The target is a bacterial DUF3892 domain-containing protein. Its binding site spans a helix, neighbouring strands and loops, with a hydrophobic patch bordered by charged side chains.

Target sequence: MAKATKIKLKDGCTSPKSTLEISEIYLEGVNKEGFYTKAAVHDFVKDENVVTVNIGPSYPKLIAVVSPKGEKYVRSEPNDTKDDNLLKLPRV

Starting antibody Fv: VH: QITLKESGPTLVKPTQTLTLTCTFSGFPPTNRRMHASWIRQPPGKALEWLASITSDDDKYNNPSLKSRLTVTKDTSKNQVVLTMTNMDPVDTATYYCARVRYLDPGVYTLDVWGQGTLVTVSS VL: DIQMTQSPSSLSTSVGDRVTITCRASQGIGETLAWYQQKPGKAPKLLIYAADNLHSGVASRFSGSGSGTDFTFTISSLQPEDVATYFCQQSYDYPWTFGQGTKLEIK

Here is the predicted structure of the unmutated complex.
């Protein structure tokens, strides 16, 4: 079971308002654990692989998304909060 | 269990256009995604990747074959079609279609193959 | 284009022996390498993906290792049903390319 456990933000970002500001995501439960670019995670999720965000109690799944400018990224499934759970992960 | 089957002519003449169809069947209920590649193997020789078409309809052709290749997809028929123009006897090979999967982040693989079809190019 | 060079081109050995096949890429490809088995008259079958990951349903005697340019495929104890040709393939960059194959026989 693949899960996202850490994030890296784009250079210069200190207060992200969107998961577009994520540059890399750390994946556990894959064969090579480590940081992957958001585009690589996007393609993995789009190929119907399940990745959960390691933020309980919901542990939401990642969803592959493309921005209006064509940037591949991911976000958490919607929940009751305004903030995306992916942005709540520890930062490196 | 997903399966792939190639169909099309087994004999073509030099200069003719080859059209091969790959038909997908046995999709799991939740996934009808079609990401496919065409690969050929001349008798006794190495495999050669020809072209891919992604689930988002992006297309990649082997540049060694330049504009001879066209790959298209008809999702209503569960088919991927390869067209190869100006056939020559050196193009005689077994032609395979294969499903492309992203089994690990950053790695594409050809995890399911059709049985292949031998295409002979001869006068 | 990334050239994949396999060694040896053919190999004859005994049931129960350890088999080792190597694959070298002409440039670094990380771990984006797969190994396929092809029996005579049949389509290739995926054995190993991402250099060292056993595909579902594949016997545990098969293994792979390596990264960068040098990769190794191993059969720990050769069985009669393992007579086949084995190919490596890189998916790092287009065009995807295959090694020339290693024909494995039992003597």
């Amino acid at each position: 079971m693949a899960k996202a456990t850490k994030i890296k933000l784009k250079d210069g970002c200190t207060s992200p308002k969107s998961t577009l500001e994520i540059s890399e995501i750390y994946l556990e439960g894959v064969n090579k654990e480590g940081f992957y670019t958001k585009a690589a995670v996007h393609d993995f999720v789009k190929d119907e692989n399940v990745v959960t965000v390691n933020i309980g109690p919901s542990y939401p799944k990642l969803i592959a998304v493309v921005s209006p400018k064509g940037e591949k990224y991911v976000r958490s499934e919607p929940n009751d909060t305004k903030d995306d759970n992916l942005l709540k992960l520890p930062r490196v | 269990q997903i399966t792939l089957k190639e169909s099309g002519p087994t004999l073509v003449k030099p200069t003719q256009t080859l059209t091969l169809t790959c038909t997908f069947s046995g999709f799991p209920p939740t996934n009808r995604r079609m990401h496919a590649s065409w690969i050929r193997q001349p008798p006794g020789k190495a495999l050669e990747w020809l072209a891919s078409i992604t689930s988002d309809d992006d297309k990649y052709n082997n540049p060694s074959l330049k504009s001879r290749l066209t790959v298209t997809k008809d999702t209503s028929k569960n088919q991927v079609v390869l067209t190869m123009t100006n056939m020559d006897p050196v193009d005689t090979a077994t032609y395979y279609c294969a499903r492309v999967r992203y089994l690990d982040p950053g790695v594409y693989t050809l995890d399911v193959w059709g049985q292949g079809t031998l295409v002979t190019v001869s006068s | 284009d990334i050239q994949m060079t396999q060694s040896p081109s053919s190999l004859s050995t005994s049931v129960g022996d350890r088999v080792t096949i190597t694959c070298r890429a002409s440039q670094g490809i990380g771990e984006t390498l797969a190994w396929y088995q092809q029996k005579p008259g049949k389509a290739p079958k995926l054995l190993i993906y991402a250099a060292d990951n056993l595909h579902s349903g594949v016997a545990s005697r098969f293994s792979g290792s390596g990264s960068g340019t040098d990769f190794t495929f191993t059969i720990s104890s050769l069985q009669p049903e393992d007579v086949a040709t084995y190919f490596c393939q890189q998916s790092y960059d287009y065009p995807w390319t295959f090694g020339q194959g290693t024909k494995l026989e039992i003597k």

Numbering is sequential along each chain. H: and L: mark the heavy and light chains, and unprefixed residues belong to the target. The site comprises helical Ala40, Val41, Asp43, Phe44, Lys46 and Asp47, strand residues Leu27 and Tyr36, and loop residues Val30, Asn31, Lys32, Glu48 and Asn49. Nothing here is measured; all structures and outcomes are computed predictions.

With H:p.Asn31Phe/H:p.Asp56Arg, predicted binding is reduced relative to the start. Originally, H:Asn31 in CDR-H1 rests against Glu48, and H:Asp56 in CDR-H2 forms a salt bridge with Lys46. The variant cannot be placed reliably on the target. Repulsion between the new arginine and Lys46 is plausible, though the phenylalanine may also contribute.

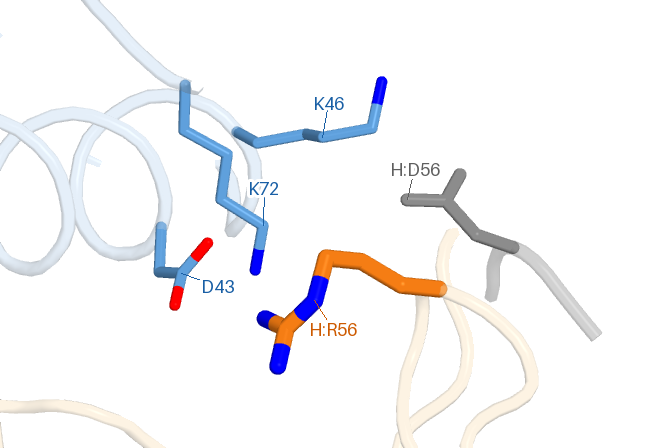
H:p.Asp56Arg near Asp43, Lys46 and Lys72, with the old side chain gray, the new one orange and target residues blue. The close-ups each come from a single predicted structure, whose polar contacts are dashed; the description keeps to bonds found in a majority of the models.

H:p.Thr30Tyr/L:p.Asn53Phe leaves predicted binding about the same. Position H:30 loses its faint touch on Glu48. In CDR-L2, L:Phe53 keeps the asparagine's packing against Asn31 and also reaches Lys32, whose backbone gains a hydrogen bond from H:Asp104. These additions bring no net benefit.

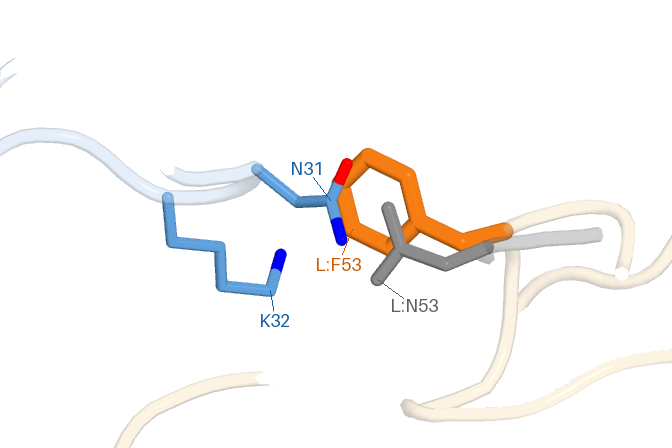
L:p.Asn53Phe beside Asn31 and Lys32.

The modelled interface deteriorates with H:p.Asn31His/L:p.Asp52Tyr. The original residues pack against Glu48 and pair with Lys32, respectively, whereas the variant's binding mode is uncertain. Tyrosine cannot supply the charge for a salt bridge, a possible cost that is not separable from the histidine's effect.

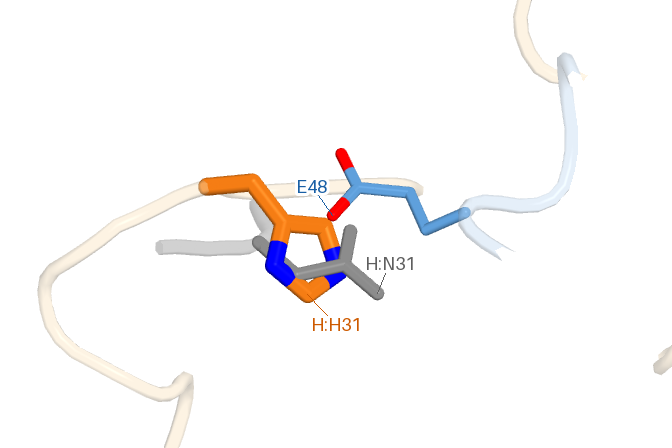
H:p.Asn31His near Glu48, with the variant superimposed on the earlier design's pose.

H:p.Arg33Lys alone reduces predicted binding. In CDR-H1, H:Arg33 lies against Lys46 and Glu48, hydrogen bonding to the former's backbone and forming a salt bridge with the latter. Lysine yields no dependable complex despite keeping the charge, which suggests that arginine's broad, hydrogen-bonding guanidinium group matters.

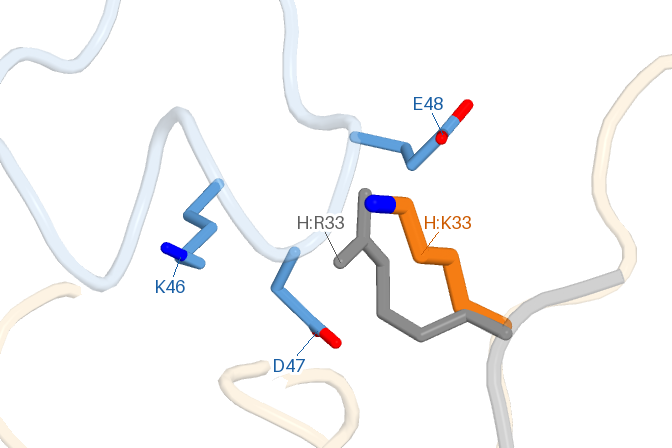
H:p.Arg33Lys with Lys46, Asp47 and Glu48.

For H:p.Thr30Tyr/H:p.Pro105Met, predicted binding is reduced. H:Thr30 only grazes Glu48, but H:Pro105 in CDR-H3 sits against Val30, Tyr36 and Phe44. The new contacts cannot be assigned with confidence. Since H:Tyr30 is tolerated in an earlier pair, suspicion falls on exchanging a compact, rigid ring for flexible methionine.

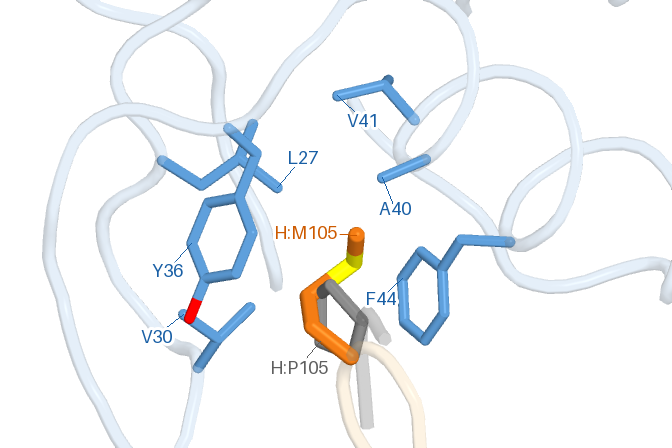
H:p.Pro105Met among Leu27, Val30, Tyr36 and Phe44.

L:p.Ile29Asp/L:p.Glu31Thr leaves predicted binding essentially unchanged. In CDR-L1, position L:29 has no stable target contact either way, and threonine gives up the glutamate's packing against Lys32. Elsewhere, H:Arg33 gains a salt bridge with Asp47 while H:Tyr102 loses contact with Phe44, so gains and losses may cancel.

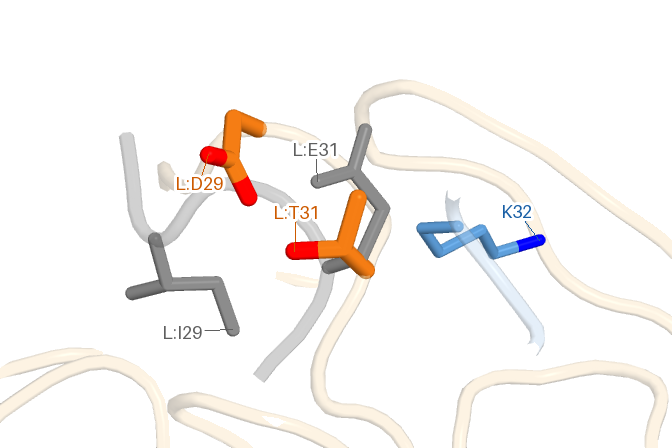
L:p.Ile29Asp/L:p.Glu31Thr shown with Lys32.

The modelled interface holds about level with H:p.His35Asn/L:p.Glu31Asp. H:Asn35 in CDR-H1 just reaches Asp47, where histidine has no lasting contact, and the shorter L:Asp31 only brushes Lys32. The H:Asp56 salt bridge and a hydrogen bond from framework L:Tyr49 to Asn31 disappear without evident cost. The start remains the best design so far.

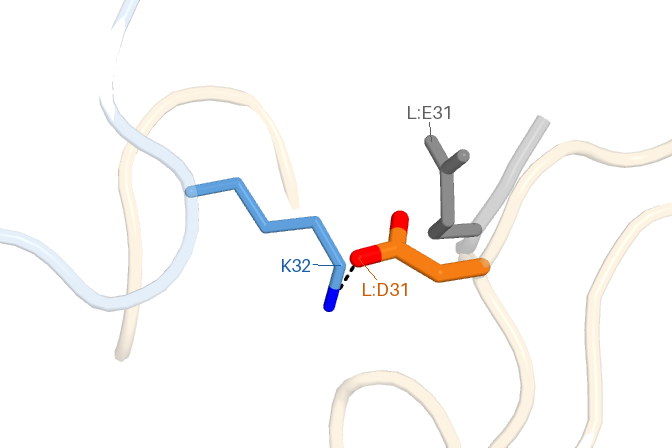
L:p.Glu31Asp next to Lys32.

H:p.Tyr102Phe improves predicted binding and gives the best design so far. Both rings at this CDR-H3 position pack against Asp43, Phe44 and Asp47, with backbone hydrogen bonds to Asp47 and Asn49. The contacts therefore do not explain the gain, although removing the hydroxyl may spare the cost of partly burying a polar group.

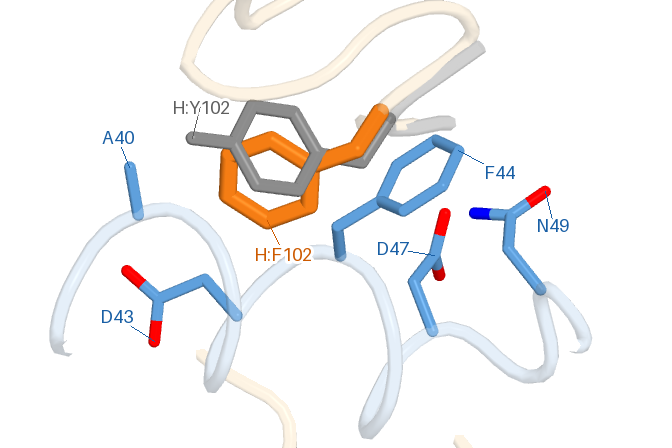
H:p.Tyr102Phe with Asp43, Phe44, Asp47 and Asn49.

With H:p.Gly106Trp/L:p.Asn53Gln, the modelled interface deteriorates sharply. Beforehand, H:Gly106 in CDR-H3 skims Ala40 and L:Asn53 lies against Asn31; afterwards, no trustworthy arrangement emerges. Tryptophan may be too large for the space beside the helix, or the loop may need glycine's flexibility, but neither substitution is tested alone.

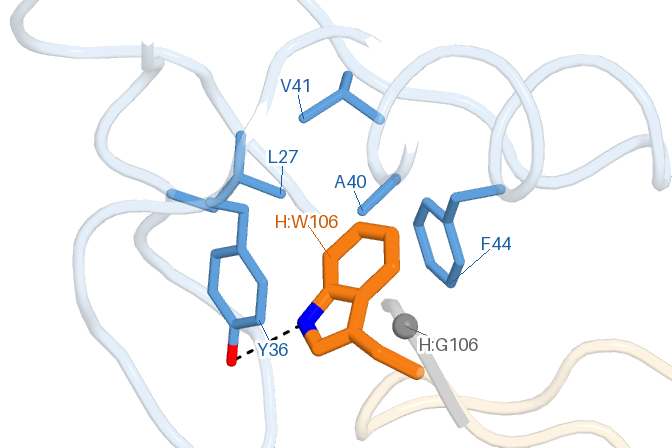
H:p.Gly106Trp near Tyr36, Ala40, Val41 and Phe44.

H:p.Asn31Arg/H:p.Pro105Leu greatly reduces predicted binding. In the best design so far, H:Asn31 hydrogen bonds to Glu48 and H:Pro105 nestles among Leu27, Val30, Tyr36 and Phe44. Arginine and leucine look chemically suited to these partners, yet the variant's placement is unreliable. As with methionine, hydrophobicity may not make up for proline's shape, though arginine could share responsibility.

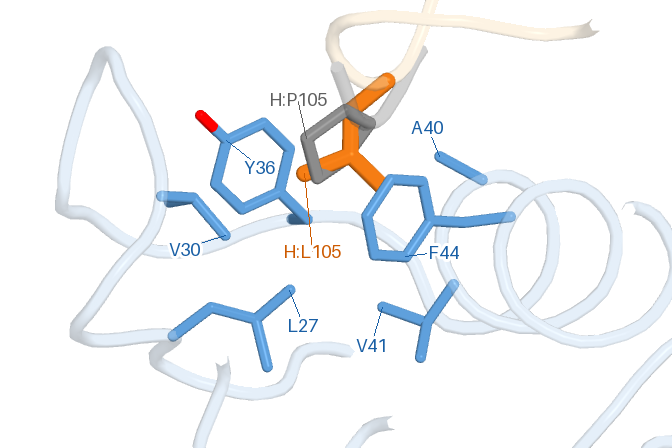
H:p.Pro105Leu facing Leu27, Val30, Tyr36 and Phe44.

The modelled interface improves with H:p.Leu103Ser/L:p.Asn53Ser, and both substitutions are carried forward. H:Ser103 in CDR-H3 keeps leucine's light touch on Asn31 but not on Phe44, while L:Ser53 replaces packing against Asn31 with a hydrogen bond. Asp47 changes partners, losing its salt bridge with H:Arg101 and its backbone hydrogen bond with H:Phe102, and bonding instead to H:His35 and the H:Ser55 backbone. Either the local bond or this rearrangement could account for the gain.

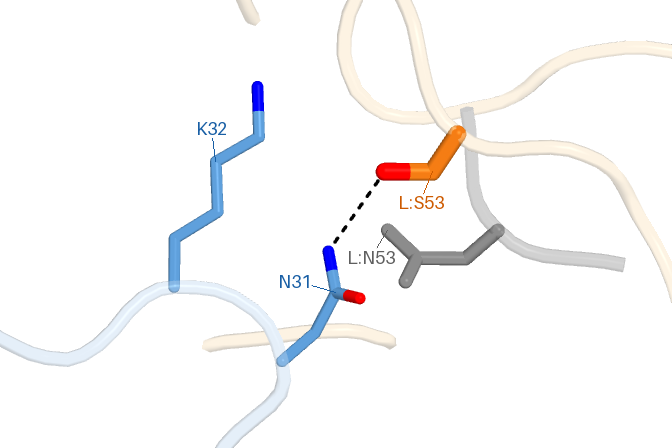
L:p.Asn53Ser beside Asn31 and Lys32.

H:p.Ser103Leu/H:p.Asp104Leu improves predicted binding and becomes the best design so far. The restored H:Leu103 grazes Phe44. H:Asp104 hydrogen bonds to Asn31 and the backbone of Asn31 and Lys32, whereas its replacement packs against Val30 and Lys32. H:Ser55 also loses its contacts with Asp47 and Glu48. Because H:103 merely reverts, H:Leu104 is the likelier contributor, perhaps covering the edge of the hydrophobic patch without having to strip water from a carboxylate.

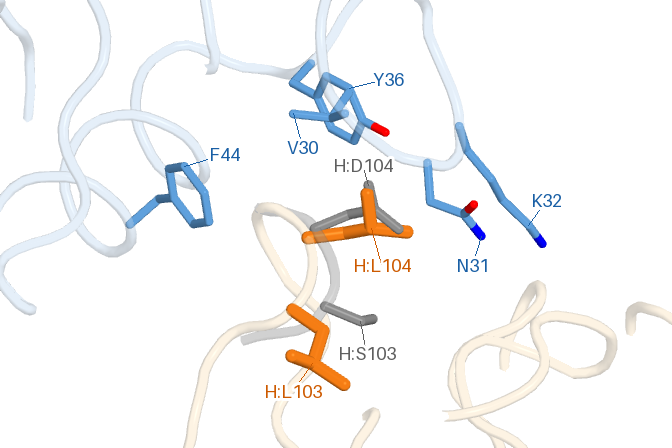
H:p.Ser103Leu/H:p.Asp104Leu with Val30, Asn31, Lys32, Tyr36 and Phe44.

Predicted binding is reduced by H:p.Phe102Val/H:p.Pro105Val. H:Val102 touches the same helix residues as phenylalanine and makes backbone hydrogen bonds to Asp47 and Asn49, while H:Val105 trades Leu27 for Val41. H:Tyr108 gains a hydrogen bond to Asp43, but H:Leu104 leaves Val30 and Lys32, and L:Ala50 loses its backbone bond to Lys32. The valines may favor the helix at the expense of the neighbouring loop.

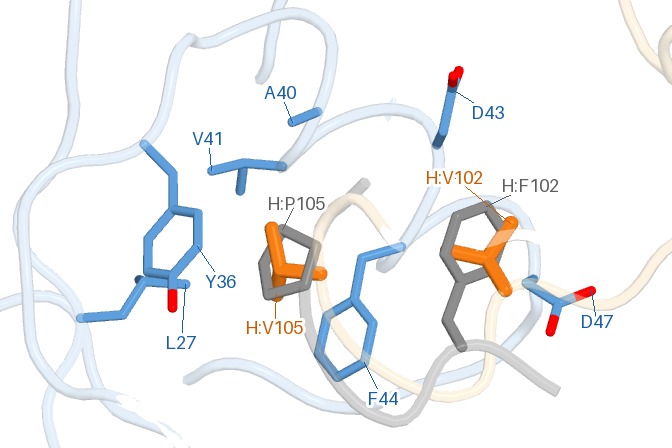
H:p.Phe102Val/H:p.Pro105Val with Leu27, Tyr36, Val41, Asp43, Phe44 and Asp47.

With H:p.Asn31Tyr/H:p.His35Asn, the modelled interface improves, and the pair is kept. Where H:Asn31 scarcely reaches Glu48, tyrosine lies against Asp47 and Glu48 and hydrogen bonds to Asp47. H:Asn35 preserves histidine's bond to Asp47, the H:Arg32 backbone gains one to Glu48, and H:Asp56 stops packing against Lys46. H:Asn35 appears earlier in a neutral pair, which points tentatively to tyrosine's reach and hydroxyl, although the background differs.

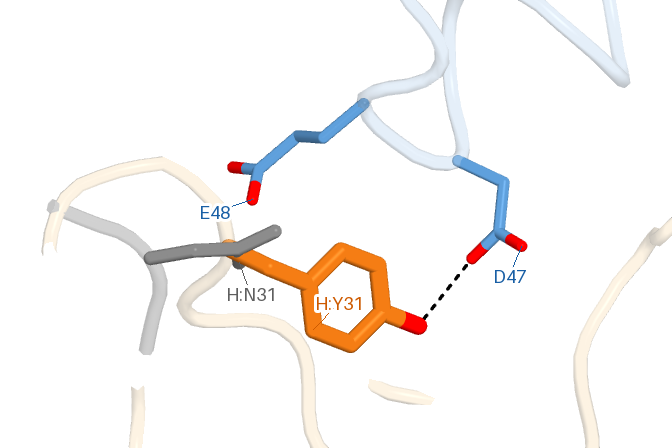
H:p.Asn31Tyr beside Asp47 and Glu48.

Predicted binding is improved by H:p.Tyr108Leu/L:p.Thr32Lys, and both are retained. Neither position, in CDR-H3 and CDR-L1 respectively, contacts the target consistently before or after, and H:Arg101 loses a salt bridge with Asp47 that is present in the preceding design. The contacts offer no explanation; an indirect effect on loop shape is possible.

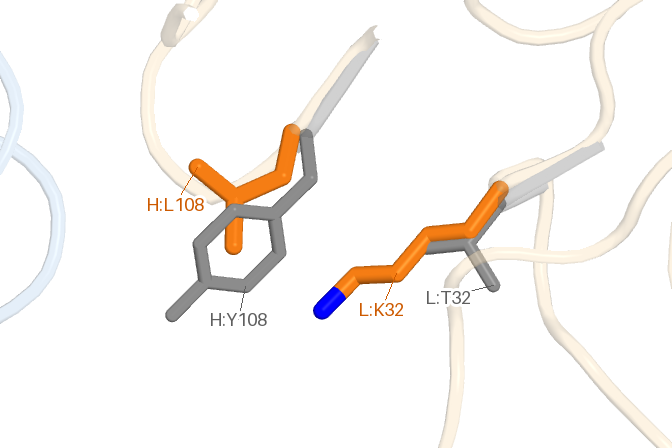
H:p.Tyr108Leu/L:p.Thr32Lys, with no target residue close enough to draw.

L:p.Glu31Asp/L:p.Ala51Tyr makes little difference to predicted binding and is not carried forward. Shortening L:Glu31 turns its salt bridge with Lys32 into a glancing contact. L:Tyr51 in CDR-L2 just reaches that lysine, which alanine does not steadily touch. This salt bridge thus appears dispensable, at least in this pairing.

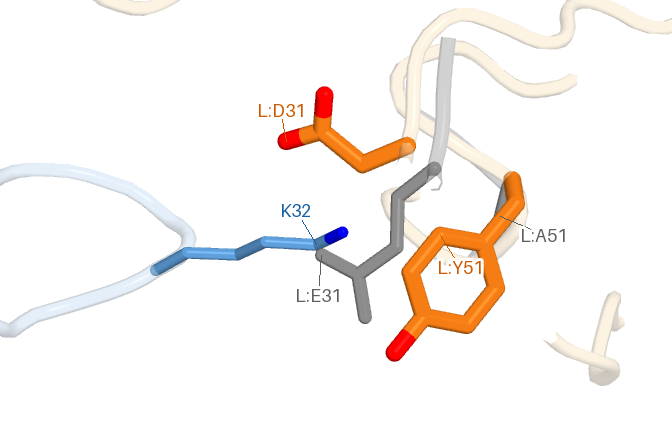
L:p.Glu31Asp/L:p.Ala51Tyr near Lys32.

The best design overall differs from the start by H:p.Asn31Tyr/H:p.His35Asn/H:p.Tyr102Phe/H:p.Asp104Leu/H:p.Tyr108Leu and L:p.Thr32Lys/L:p.Asn53Ser. Its predicted binding is greatly improved, and its interface is modelled with confidence.

Final sequence: VH: QITLKESGPTLVKPTQTLTLTCTFSGFPPTYRRMNASWIRQPPGKALEWLASITSDDDKYNNPSLKSRLTVTKDTSKNQVVLTMTNMDPVDTATYYCARVRFLLPGVLTLDVWGQGTLVTVSS VL: DIQMTQSPSSLSTSVGDRVTITCRASQGIGEKLAWYQQKPGKAPKLLIYAADSLHSGVASRFSGSGSGTDFTFTISSLQPEDVATYFCQQSYDYPWTFGQGTKLEIK

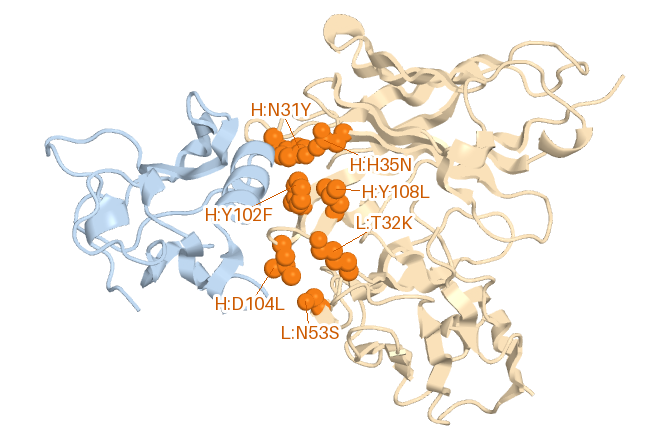
The final complex, with the target pale blue, the binder pale orange and side chains that differ from the start as orange spheres.

Against this target, the predictions favor a hydrophobic CDR-H3: phenylalanine at H:102 against the helix, leucine at H:104 over Val30 and Lys32, and proline at H:105 among Leu27, Tyr36, Ala40 and Phe44. Around Asp47 and Glu48, they favor tyrosine at H:31, arginine at H:33 and a hydrogen-bond donor at H:35, with H:Asp56 pairing with Lys46 and H:Arg101 bonding to Asn49. On the light-chain side, L:Tyr49 and the small, polar L:Ser53 meet Asn31, while the L:Ala50 backbone and the acids at L:52 and the more tolerant L:31 hold Lys32. H:Leu108 and L:Lys32 are favored as a pair without steady target contact.

The predictions disfavor lysine at H:33. On the less certain evidence of paired substitutions, they also argue against replacing H:Pro105, shrinking H:Phe102 to valine, adding bulk at H:Gly106, reversing the charge of H:Asp56 or removing that of L:Asp52.